# Fitting an antibody Fv to a helical face of S23 ribosomal protein

The site on this S23 ribosomal protein, from the Parcubacteria group, poses a problem of mixed chemistry. Its helices display leucines and isoleucines close to arginines, a lysine and acidic groups, so a binder has to cover greasy surface without stranding the neighboring charges.

Target sequence: MAYFHQDLTQAKWNALPKDKQILNVASELLRARNSLAHGYDDNFHNSMDRALELIDLSLNDRQQWLGGSLKELLRFREYLAGFYQARKPADDFSKLIENFLLFHPQSSLVRL

Starting Fv: VH: EVQLVESGGGLVQPGGSLRLSCAASGFTSSFAVAHWVRQAPGKGLEWVASIFTLWGLTSYADSVKGRFTISADTSKNTAYLQMNSLRAEDTAVYYCARQDILEPDWLIDYWGQGTLVTVSS VL: DIQMTQSPSSLSASVGDRVTITCRASQSIGDDLAWYQQKPGKAPKLLIYSAYYLQSGVPSRFSGSRSGTDFTLTISSLQPEDFATYYCQQFDLATNLSLTFGQGTKVEIK

Folding the sequences together gives this model.
């Protein structure tokens, strides 16, 4: 698979706090959703490739992704790969992204 | 439908403080980002600060870091800008803006009408 | 940090003229660019989002385009109500929530 984030290393990625890792992934997923809405299949797969690359970097960040959060990220990756291979409605993809953004804050921020 | 109303502007001496408020109605998204954007007389738009309300994640322009604090009260659907150690160059009309990051294309189509802050020695 | 370089800073034009305003991003931002119109004493009004798409209620004489990191706002036939200042604006969730504006372009009557 082609390297989609030039000059991005595992060490540079691990230096980002977990919330920044989540926002970078979410940005690529929202671009992929926008491509579905505008009918651009090549742009969709490019954005999905970029999102999956970042998720794989996070899966290798074992200092920040532990136990339950690691398992949830692995499960999310599996669901996302399903959208990559099979055309699904943009609304279903939006719900997947929404759940991803809620995943991190359920520990503290959503309760405010 | 959606309305944003800024308040709290006024005349203040250098070194003083003001607190701006931006009350929203008709906009209740859990995925909101609130922004403060200012415009000095005869000048362009300058971003000041933002908050992602779901996470309480904040960001600031370099020109205001350490002096300004953005916050939100979700129960009042209101964002705030606490401005301390004010300087003459902070004189501007302060706009608030809001977006829902789950809306397609990250539209920022909700703006308030602005509140004037004048810092004069 | 992403910088937006907008040009020209001002222009004079007549009703009916074709007007072109450009912004250049300091790095790739995809289509994550919006165009705003601002009239004196008013808040900015969104015209174009995602480089290309007209906001609801915006006249079709406005259009947006992108070539790499160069973005263009075009007014095909300038109208009296189009004399205003125009700004490009960038936002990406991953860029620390910051908004980056171009310097603005004042469109004046000739």
């Amino acid at each position: 698979m082609a390297y989609f984030h030039q000059d991005l290393t595992q060490a540079k990625w691990n230096a980002l706090p977990k919330d920044k890792q989540i926002l970078n992934v979410a940005s690529e997923l929202l671009r992929a959703r926008n491509s579905l809405a505008h009918g651009y299949d090549d742009n969709f797969h490019n954005s999905m490739d970029r999102a999956l690359e970042l998720i794989d970097l996070s899966l290798n960040d074992r200092q920040q992704w532990l136990g339950g959060s690691l398992k949830e990220l692995l499960r999310f990756r599996e669901y996302l790969a399903g959208f990559y291979q099979a055309r699904k409605p943009a609304d279903d993809f939006s719900k997947l992204i929404e759940n991803f953004l809620l995943f991190h804050p359920q520990s503290s921020l959503v309760r405010l | 439908e959606v309305q944003l109303v800024e308040s709290g502007g006024g005349l203040v001496q250098p070194g003083g403080s003001l607190r701006l408020s931006c009350a929203a109605s008709g906009f209740t998204s859990s995925f909101a980002v609130a922004h403060w954007v200012r415009q000095a007389p005869g000048k362009g738009l300058e971003w000041v600060a933002s908050i992602f309300t779901l996470w309480g994640l904040t960001s600031y322009a370099d020109s205001v870091k350490g002096r300004f604090t953005i916050s939100a009260d979700t129960s009042k659907n209101t964002a705030y800008l606490q401005m301390n150690s004010l300087r003459a160059e902070d004189t501007a009309v302060y706009y608030c803006a809001r977006q829902d990051i789950l809306e397609p294309d990250w539209l920022i189509d909700y703006w308030g009408q602005g509140t004037l802050v004048t810092v004069s020695s | 940090d992403i910088q937006m370089t907008q040009s020209p800073s001002s222009l004079s034009a007549s009703v009916g003229d074709r007007v072109t305003i450009t912004c250049r991003a300091s790095q790739s931002i995809g289509d994550d660019l919006a165009w705003y119109q601002q009239k004196p004493g008013k808040a900015p009004k969104l015209l174009i989002y995602s480089a290309y798409y007209l906001q609801s209620g915006v006249p079709s004489r406005f259009s947006g385009s992108r070539s790499g990191t160069d973005f263009t706002l075009t007014i095909s036939s300038l109208q009296p109500e189009d004399f205003a200042t125009y700004y490009c604006q960038q936002f990406d969730l991953a860029t620390n929530l910051s908004l980056t504006f171009g310097q603005g372009t004042k469109v004046e009557i000739k």

All structures and outcomes here are computed rather than measured, so the binding effects could be mistaken. Numbering runs sequentially along each chain, without an antibody numbering scheme. Binder residues carry a VH or VL label, and unlabeled residues belong to the target. Each candidate is built on, and compared with, the working design, meaning the best so far.

## VH W55V, VH L57W and VL N96D

Binding-wise, this candidate is predicted to be severely impaired. Beforehand, VH Trp55 in CDR-H2 covers Asp19, Ile22, Leu23, His104 and Pro105 and hydrogen-bonds to the Leu101 backbone, VH Leu57 grazes the surface, and VL Asn96 hydrogen-bonds to Lys20. The candidate has no reliable pose, so its contacts are unknown, although valine could offer neither the indole's area nor its hydrogen-bond donor.

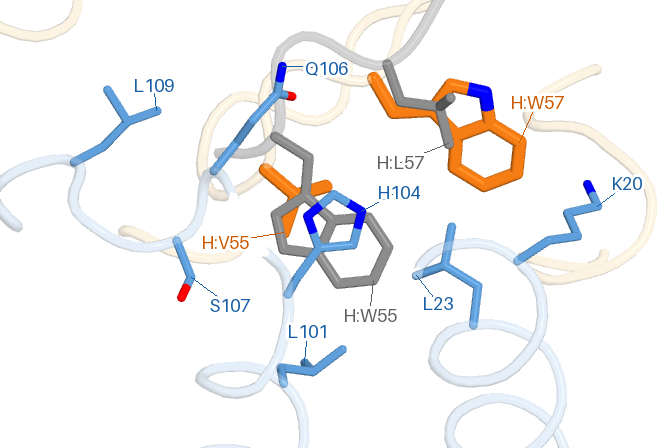
VH W55V and L57W near Lys20, Leu23, Leu101 and His104, with old side chains gray, new ones orange and target residues blue. Dashes in these pictures mark polar contacts in a single prediction; the text counts only contacts that most of the models share.

## VH I101V, VH D105Y and VL D92E

Under these substitutions, predicted binding is far worse. VH Ile101 starts with only marginal contacts, but VH Asp105 hydrogen-bonds to Asn34 and His38, and VL Asp92 engages Ser27 and Arg31. A bulky ring or a longer acid could upset that polar geometry, though without a dependable pose this remains a guess.

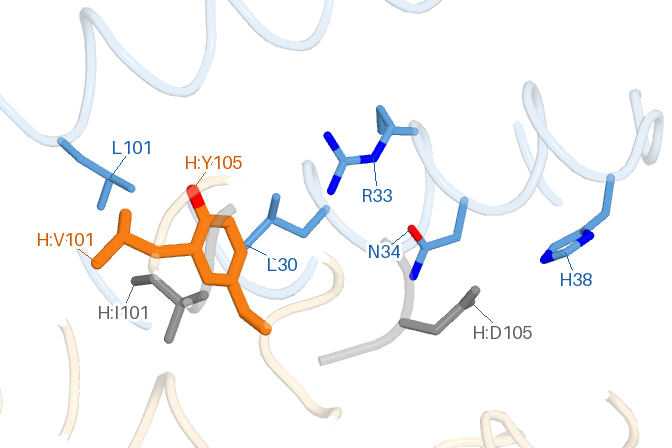
VH D105Y and I101V, overlaid on the earlier pose, near Leu30, Asn34 and His38.

## VH F52K, VH L102I and VH P104L

Introduced into the working design, these substitutions produce a large predicted loss in binding. Originally VH Phe52 brushes Leu23, VH Leu102 touches Glu98 and bonds through its backbone to Arg33, and VH Pro104 skims Arg33 and Asn34. Again the model cannot place the Fv confidently. Charge beside a leucine and a reshaped CDR-H3 are both plausible causes.

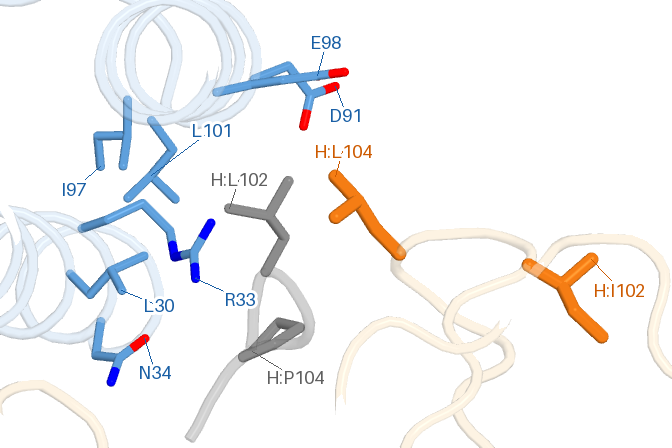
VH L102I and P104L, overlaid on the earlier pose, near Arg33, Asn34 and Glu98.

## VL G30Y and VL A94G

This pair boosts predicted affinity for the target. VL Gly30 in CDR-L1 has no steady contact, whereas tyrosine lies against Arg31 and Arg50 and hydrogen-bonds to the latter. Aromatic rings suit the flat, positively charged ends of arginines. In CDR-L3, VL Gly94 largely gives up the alanine's contact with Asn24, while across the interface VH Trp55 gains packing on Leu101 and VH Leu57 on Lys20.

The tyrosine is an appealing explanation, but the two effects cannot be separated. Both substitutions enter the working design.

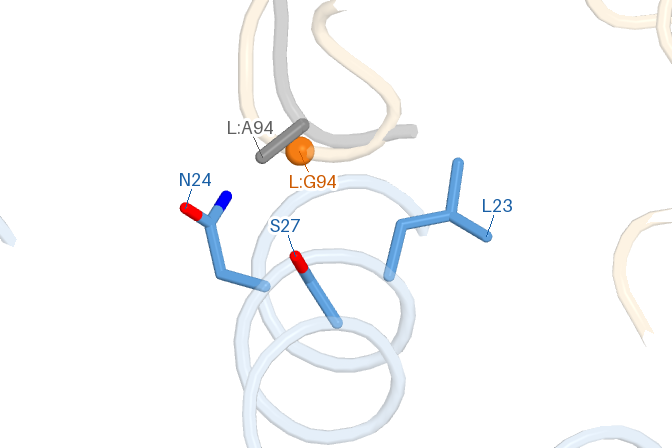
VL A94G beside Leu23, Asn24 and Ser27.

## VH E103T and VL Y30P

Binding-wise, the candidate is predicted to be impaired. VL Pro30 touches Tyr3 and Arg31 but abandons Arg50. VH Thr103 loses the glutamate's backbone hydrogen bond to Arg33, and the bond from VH Asp105 to His38 also disappears. Both substitutions loosen the hold on an arginine, so either could be responsible.

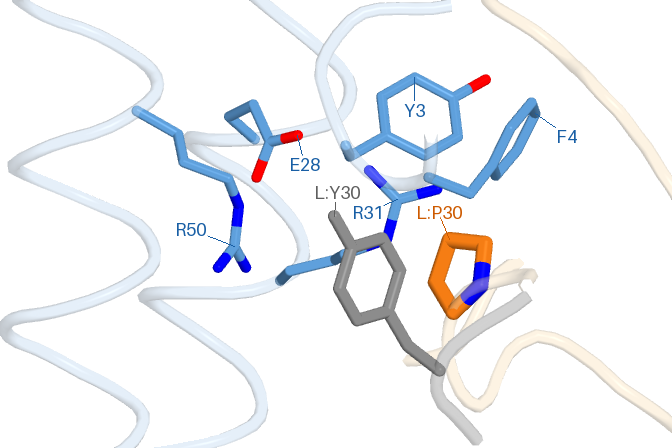
VL Y30P with Tyr3, Arg31 and Arg50.

## VH L57F and VL Y53F

Under these substitutions, predicted binding is essentially unaffected. VH Phe57 keeps the Lys20 contact and adds Leu23. VL Phe53 in CDR-L2 still rests on His38 and adds Tyr40, and VL Asn96 bonds to Lys20. The extra contacts bring no net benefit, and the working design stays as it is.

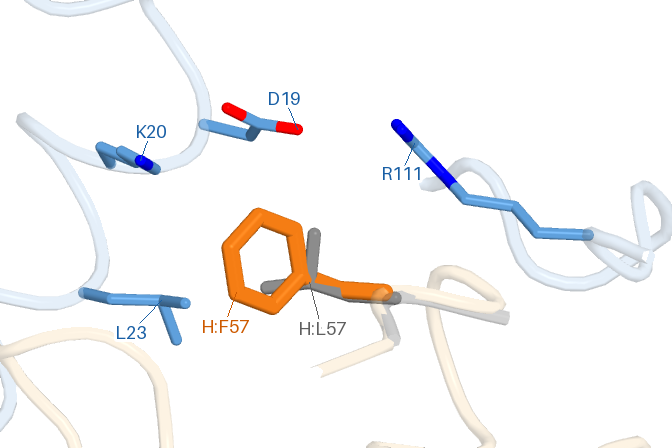
VH L57F near Asp19, Lys20 and Leu23.

## VH L54F and VL Y30D

Introduced into the working design, this pair produces a large loss in computed binding. On paper it looks attractive: VL Asp30 forms salt bridges with Arg31 and Arg50, and VH Phe54 reaches Leu102 where the leucine only grazes Ser107. However, the ring's packing on Arg50 is gone. Exposed salt bridges may repay little of their desolvation cost, or the new phenylalanine may be at fault.

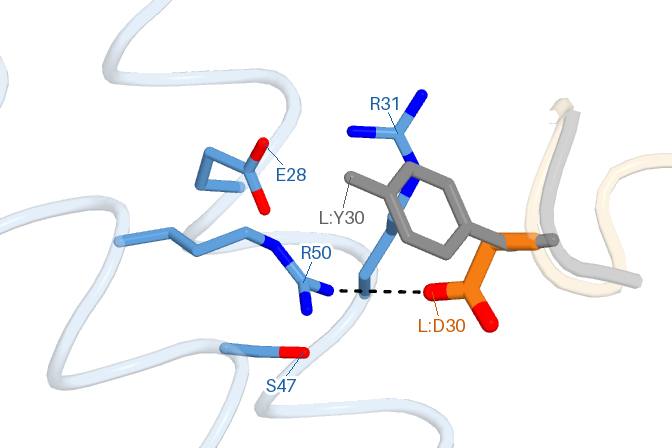
VL Y30D with Glu28, Arg31 and Arg50.

## VH L102F and VL G94M

These substitutions compromise predicted affinity. VH Phe102 retains the Arg33 and Glu98 contacts and spreads onto Leu30, Ser94, Ile97 and Leu101. VL Met94 packs against Asn24 and bonds to it through the backbone, where glycine hardly touches. The richer contacts do not explain the loss.

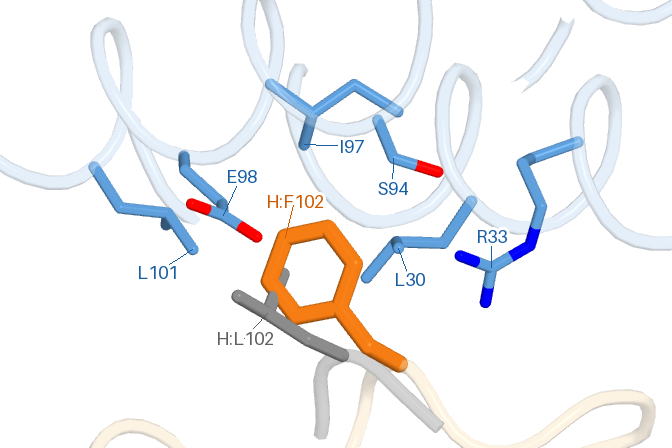
VH L102F among Leu30, Ser94, Ile97, Glu98 and Leu101.

## VH F52Q and VL Y30F

Binding-wise, the model finds this candidate impaired. VL Phe30 still covers both arginines but has no hydroxyl to bond with Arg50. VH Gln52 loses the phenylalanine's packing on Leu23, and VH Trp55 lets go of Asp19 and Ile22. That suggests VH Phe52 helps position the tryptophan, so the missing hydroxyl need not be the cause.

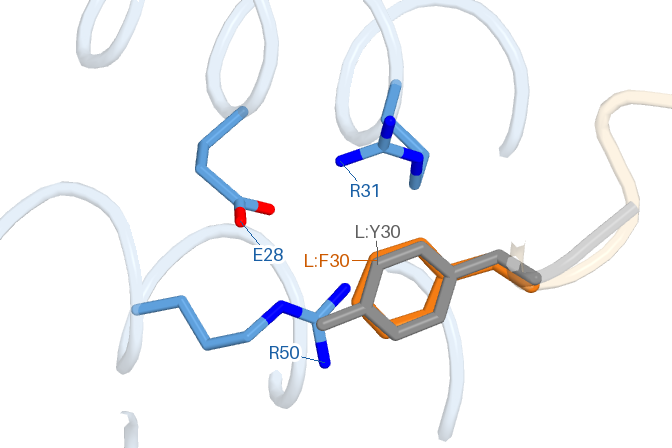
VL Y30F with Glu28, Arg31 and Arg50.

## VL Y30N, VL D32T and VL G94L

Under this trio, predicted binding is much worse. VL Asn30 scarcely reaches Arg31 and leaves Arg50, while VL Thr32 touches Arg31 without the aspartate's salt bridge. VL Leu94 adds packing on Tyr3 and Asn24, and the whole pose shifts. Removing both ring and charge probably weakens the grip on the arginine patch.

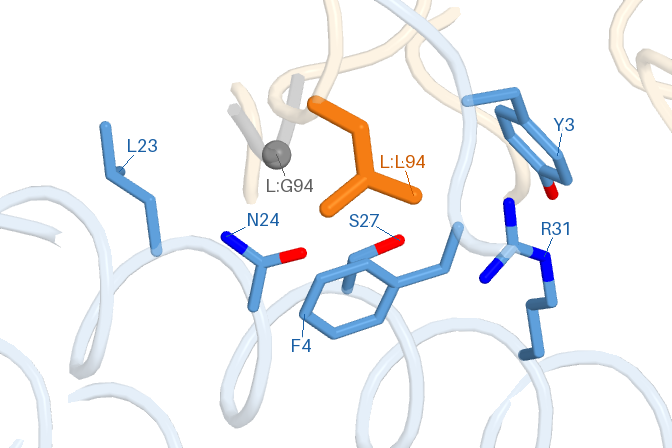
VL G94L near Tyr3, Asn24 and Ser27.

## VH G56S, VH W106F and VL T95N

Introduced into the working design, these substitutions produce a predicted gain in binding. VH Phe106 in CDR-H3 keeps the tryptophan's contact with Leu30 but drops Ser27. VL Asn95 gives up the threonine's contacts with Leu16 and Lys20, and VH position 56 has no steady contact before or after.

The additions lie elsewhere. VH Ile101 now packs on Leu101 and bonds through its backbone to Arg33, and VL Ser50 bonds to Asn34. Meanwhile, VH Asp105 loses its bond to Asn34, VL Tyr30 its bond to Arg50, and VH Leu57 its contact with Lys20. A smaller ring may let the loops settle differently, but no single substitution can take the credit. All three are carried forward.

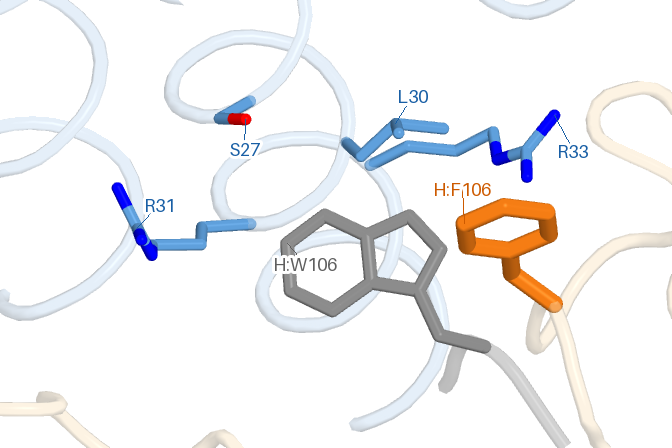
VH W106F near Ser27, Leu30 and Arg33.

## VH L54W and VH W55Q

This pair compromises computed affinity. It effectively moves the tryptophan back one position: VH Trp54 takes over the hydrogen bond to the Leu101 backbone and packs on Leu102, where VH Leu54 rests on Leu101. VH Gln55, though, only skims Asp19, Ile22, Leu23 and His104. Keeping the hydrogen bond apparently cannot make up for uncovering that patch.

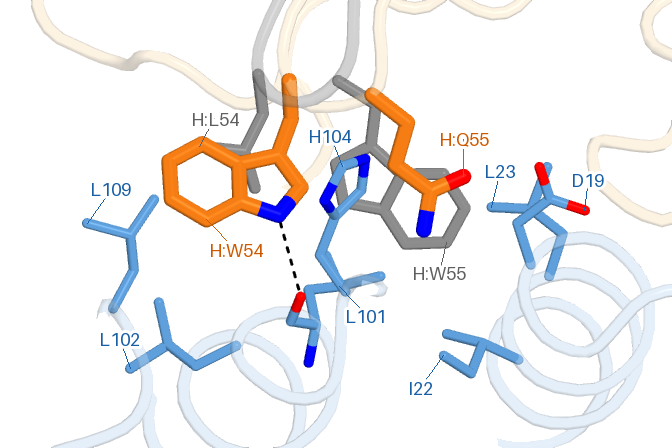
VH W55Q and L54W near Ile22, Leu23, Leu101 and His104.

## VH F52M and VL G94D

Binding-wise, this candidate is expected to be impaired. In the working design, VH Phe52 spans Leu23 and Leu101, and the VL Gly94 backbone bonds to Ser27. VH Met52 holds neither leucine. VL Asp94 presses on Asn24 and Ser27 without that backbone bond, and VL Asp92 loses its own bond to Ser27, hinting that a side chain here crowds CDR-L3.

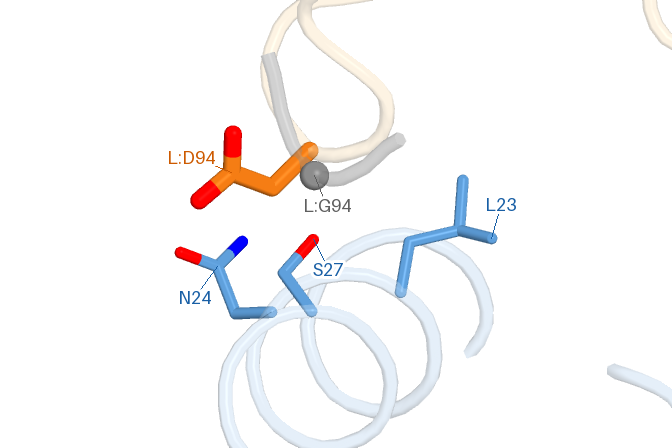
VL G94D beside Leu23, Asn24 and Ser27.

## VH S56K and VL G94L

Under these substitutions, modelled binding is worse. VH Lys56, like the serine, makes no steady contact. VL Leu94 trades the Ser27 backbone bond for packing on Asn24, and VL Asp92 loses both Ser27 and its Arg31 salt bridge. CDR-H3 picks up some contacts, apparently too little compensation. The leucine is the likelier culprit, although it is not tested alone.

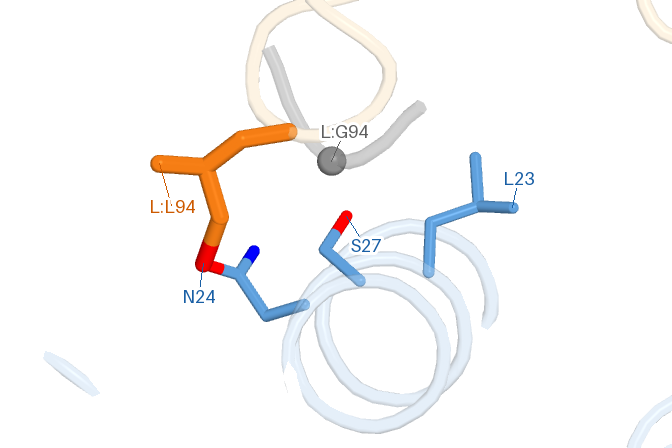
VL G94L beside Leu23, Asn24 and Ser27.

## VH F52L, VH F106Y and VL G94Q

Introduced into the working design, this set produces a predicted loss in binding. VL Gln94 replaces the backbone bond to Ser27 with packing on Asn24 and Ser27 and bonds to Asn24 and Arg31. VH Tyr106 keeps the Leu30 contact. VH Leu52, however, only brushes Leu23, and both VH Trp55 and VH Ile101 lose interactions with Leu101. Hydrophobicity alone seems insufficient at VH position 52.

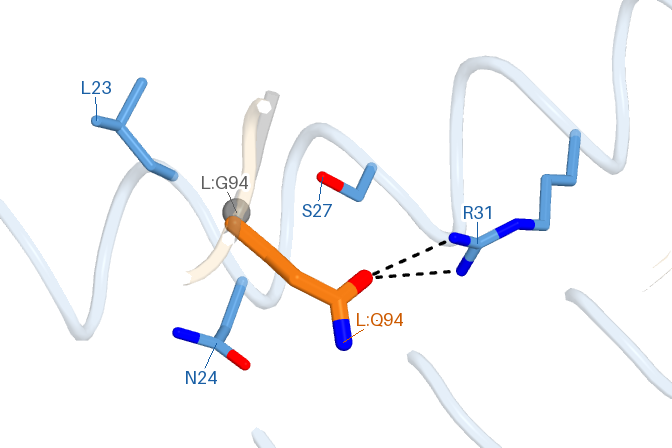
VL G94Q with Asn24, Ser27 and Arg31.

## VH F52S and VL Y52S

These substitutions severely compromise predicted affinity. VH Ser52 leaves Leu23 and Leu101, and VH Trp55 again loses Asp19 and Ile22, which supports a buttressing role for the phenylalanine. VL position 52 has no steady target contact as either residue, though an indirect effect remains possible.

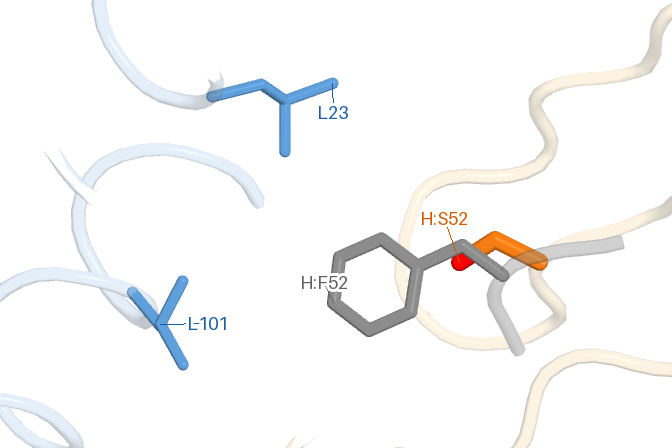
VH F52S with Leu23 and Leu101.

## VH L102F, VH E103L and VL D32N

Binding-wise, the candidate is predicted to be badly impaired. In the working design, VH Leu102 touches Glu98, the VH Glu103 backbone bonds to Arg33, and VL Asp32 forms a salt bridge with Arg31. No trustworthy pose emerges, but removing two acids near these arginines is a reasonable suspect.

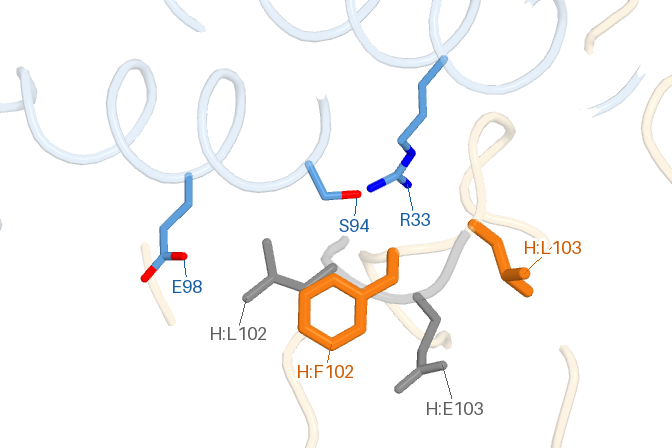
VH L102F and E103L, overlaid on the earlier pose, near Arg33, Ser94 and Glu98.

## The resulting Fv

The best design combines VH G56S and W106F with VL G30Y, A94G and T95N. It is predicted to bind far better than the starting Fv, and its modelled interface is moderately confident.

Final sequence: VH: EVQLVESGGGLVQPGGSLRLSCAASGFTSSFAVAHWVRQAPGKGLEWVASIFTLWSLTSYADSVKGRFTISADTSKNTAYLQMNSLRAEDTAVYYCARQDILEPDFLIDYWGQGTLVTVSS VL: DIQMTQSPSSLSASVGDRVTITCRASQSIYDDLAWYQQKPGKAPKLLIYSAYYLQSGVPSRFSGSRSGTDFTLTISSLQPEDFATYYCQQFDLGNNLSLTFGQGTKVEIK

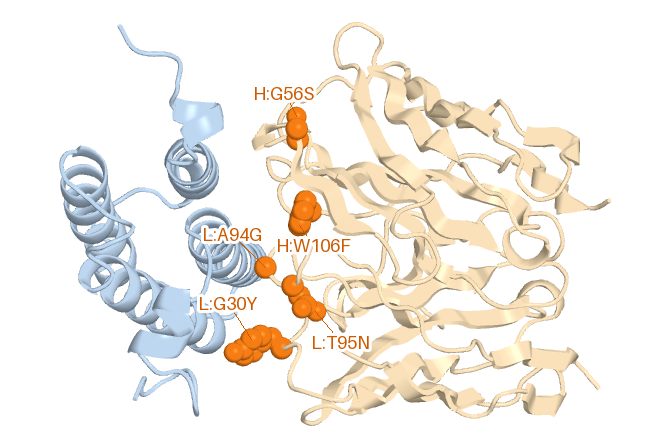
The whole final complex, with the target pale blue, the binder pale orange and side chains that differ from the start as orange spheres.

## What this target wants from a binder

The predictions favor aromatic cover over the hydrophobic surface, with VH Phe52 across Leu23 and Leu101, VH Trp55 over Ile22, Leu23 and His104, and VH Phe106 against Leu30. At the arginines, they favor a ring and acids together: VL Tyr30 on Arg31 and Arg50, with VL Asp32 and Asp92 pairing with Arg31. The CDR-H3 backbone holds Arg33, VH Asp105 bonds to His38, and glycine at VL position 94 appears to let CDR-L3 approach Ser27.

They argue against nonaromatic residues at VH positions 52 and 55 or VL position 30, against bulk at VL position 94, and against neutralizing VL Asp32. Because every candidate combines substitutions, these preferences are inferences from recurring patterns. Extra contacts alone are a poor guide here, since several candidates add them without improving predicted binding.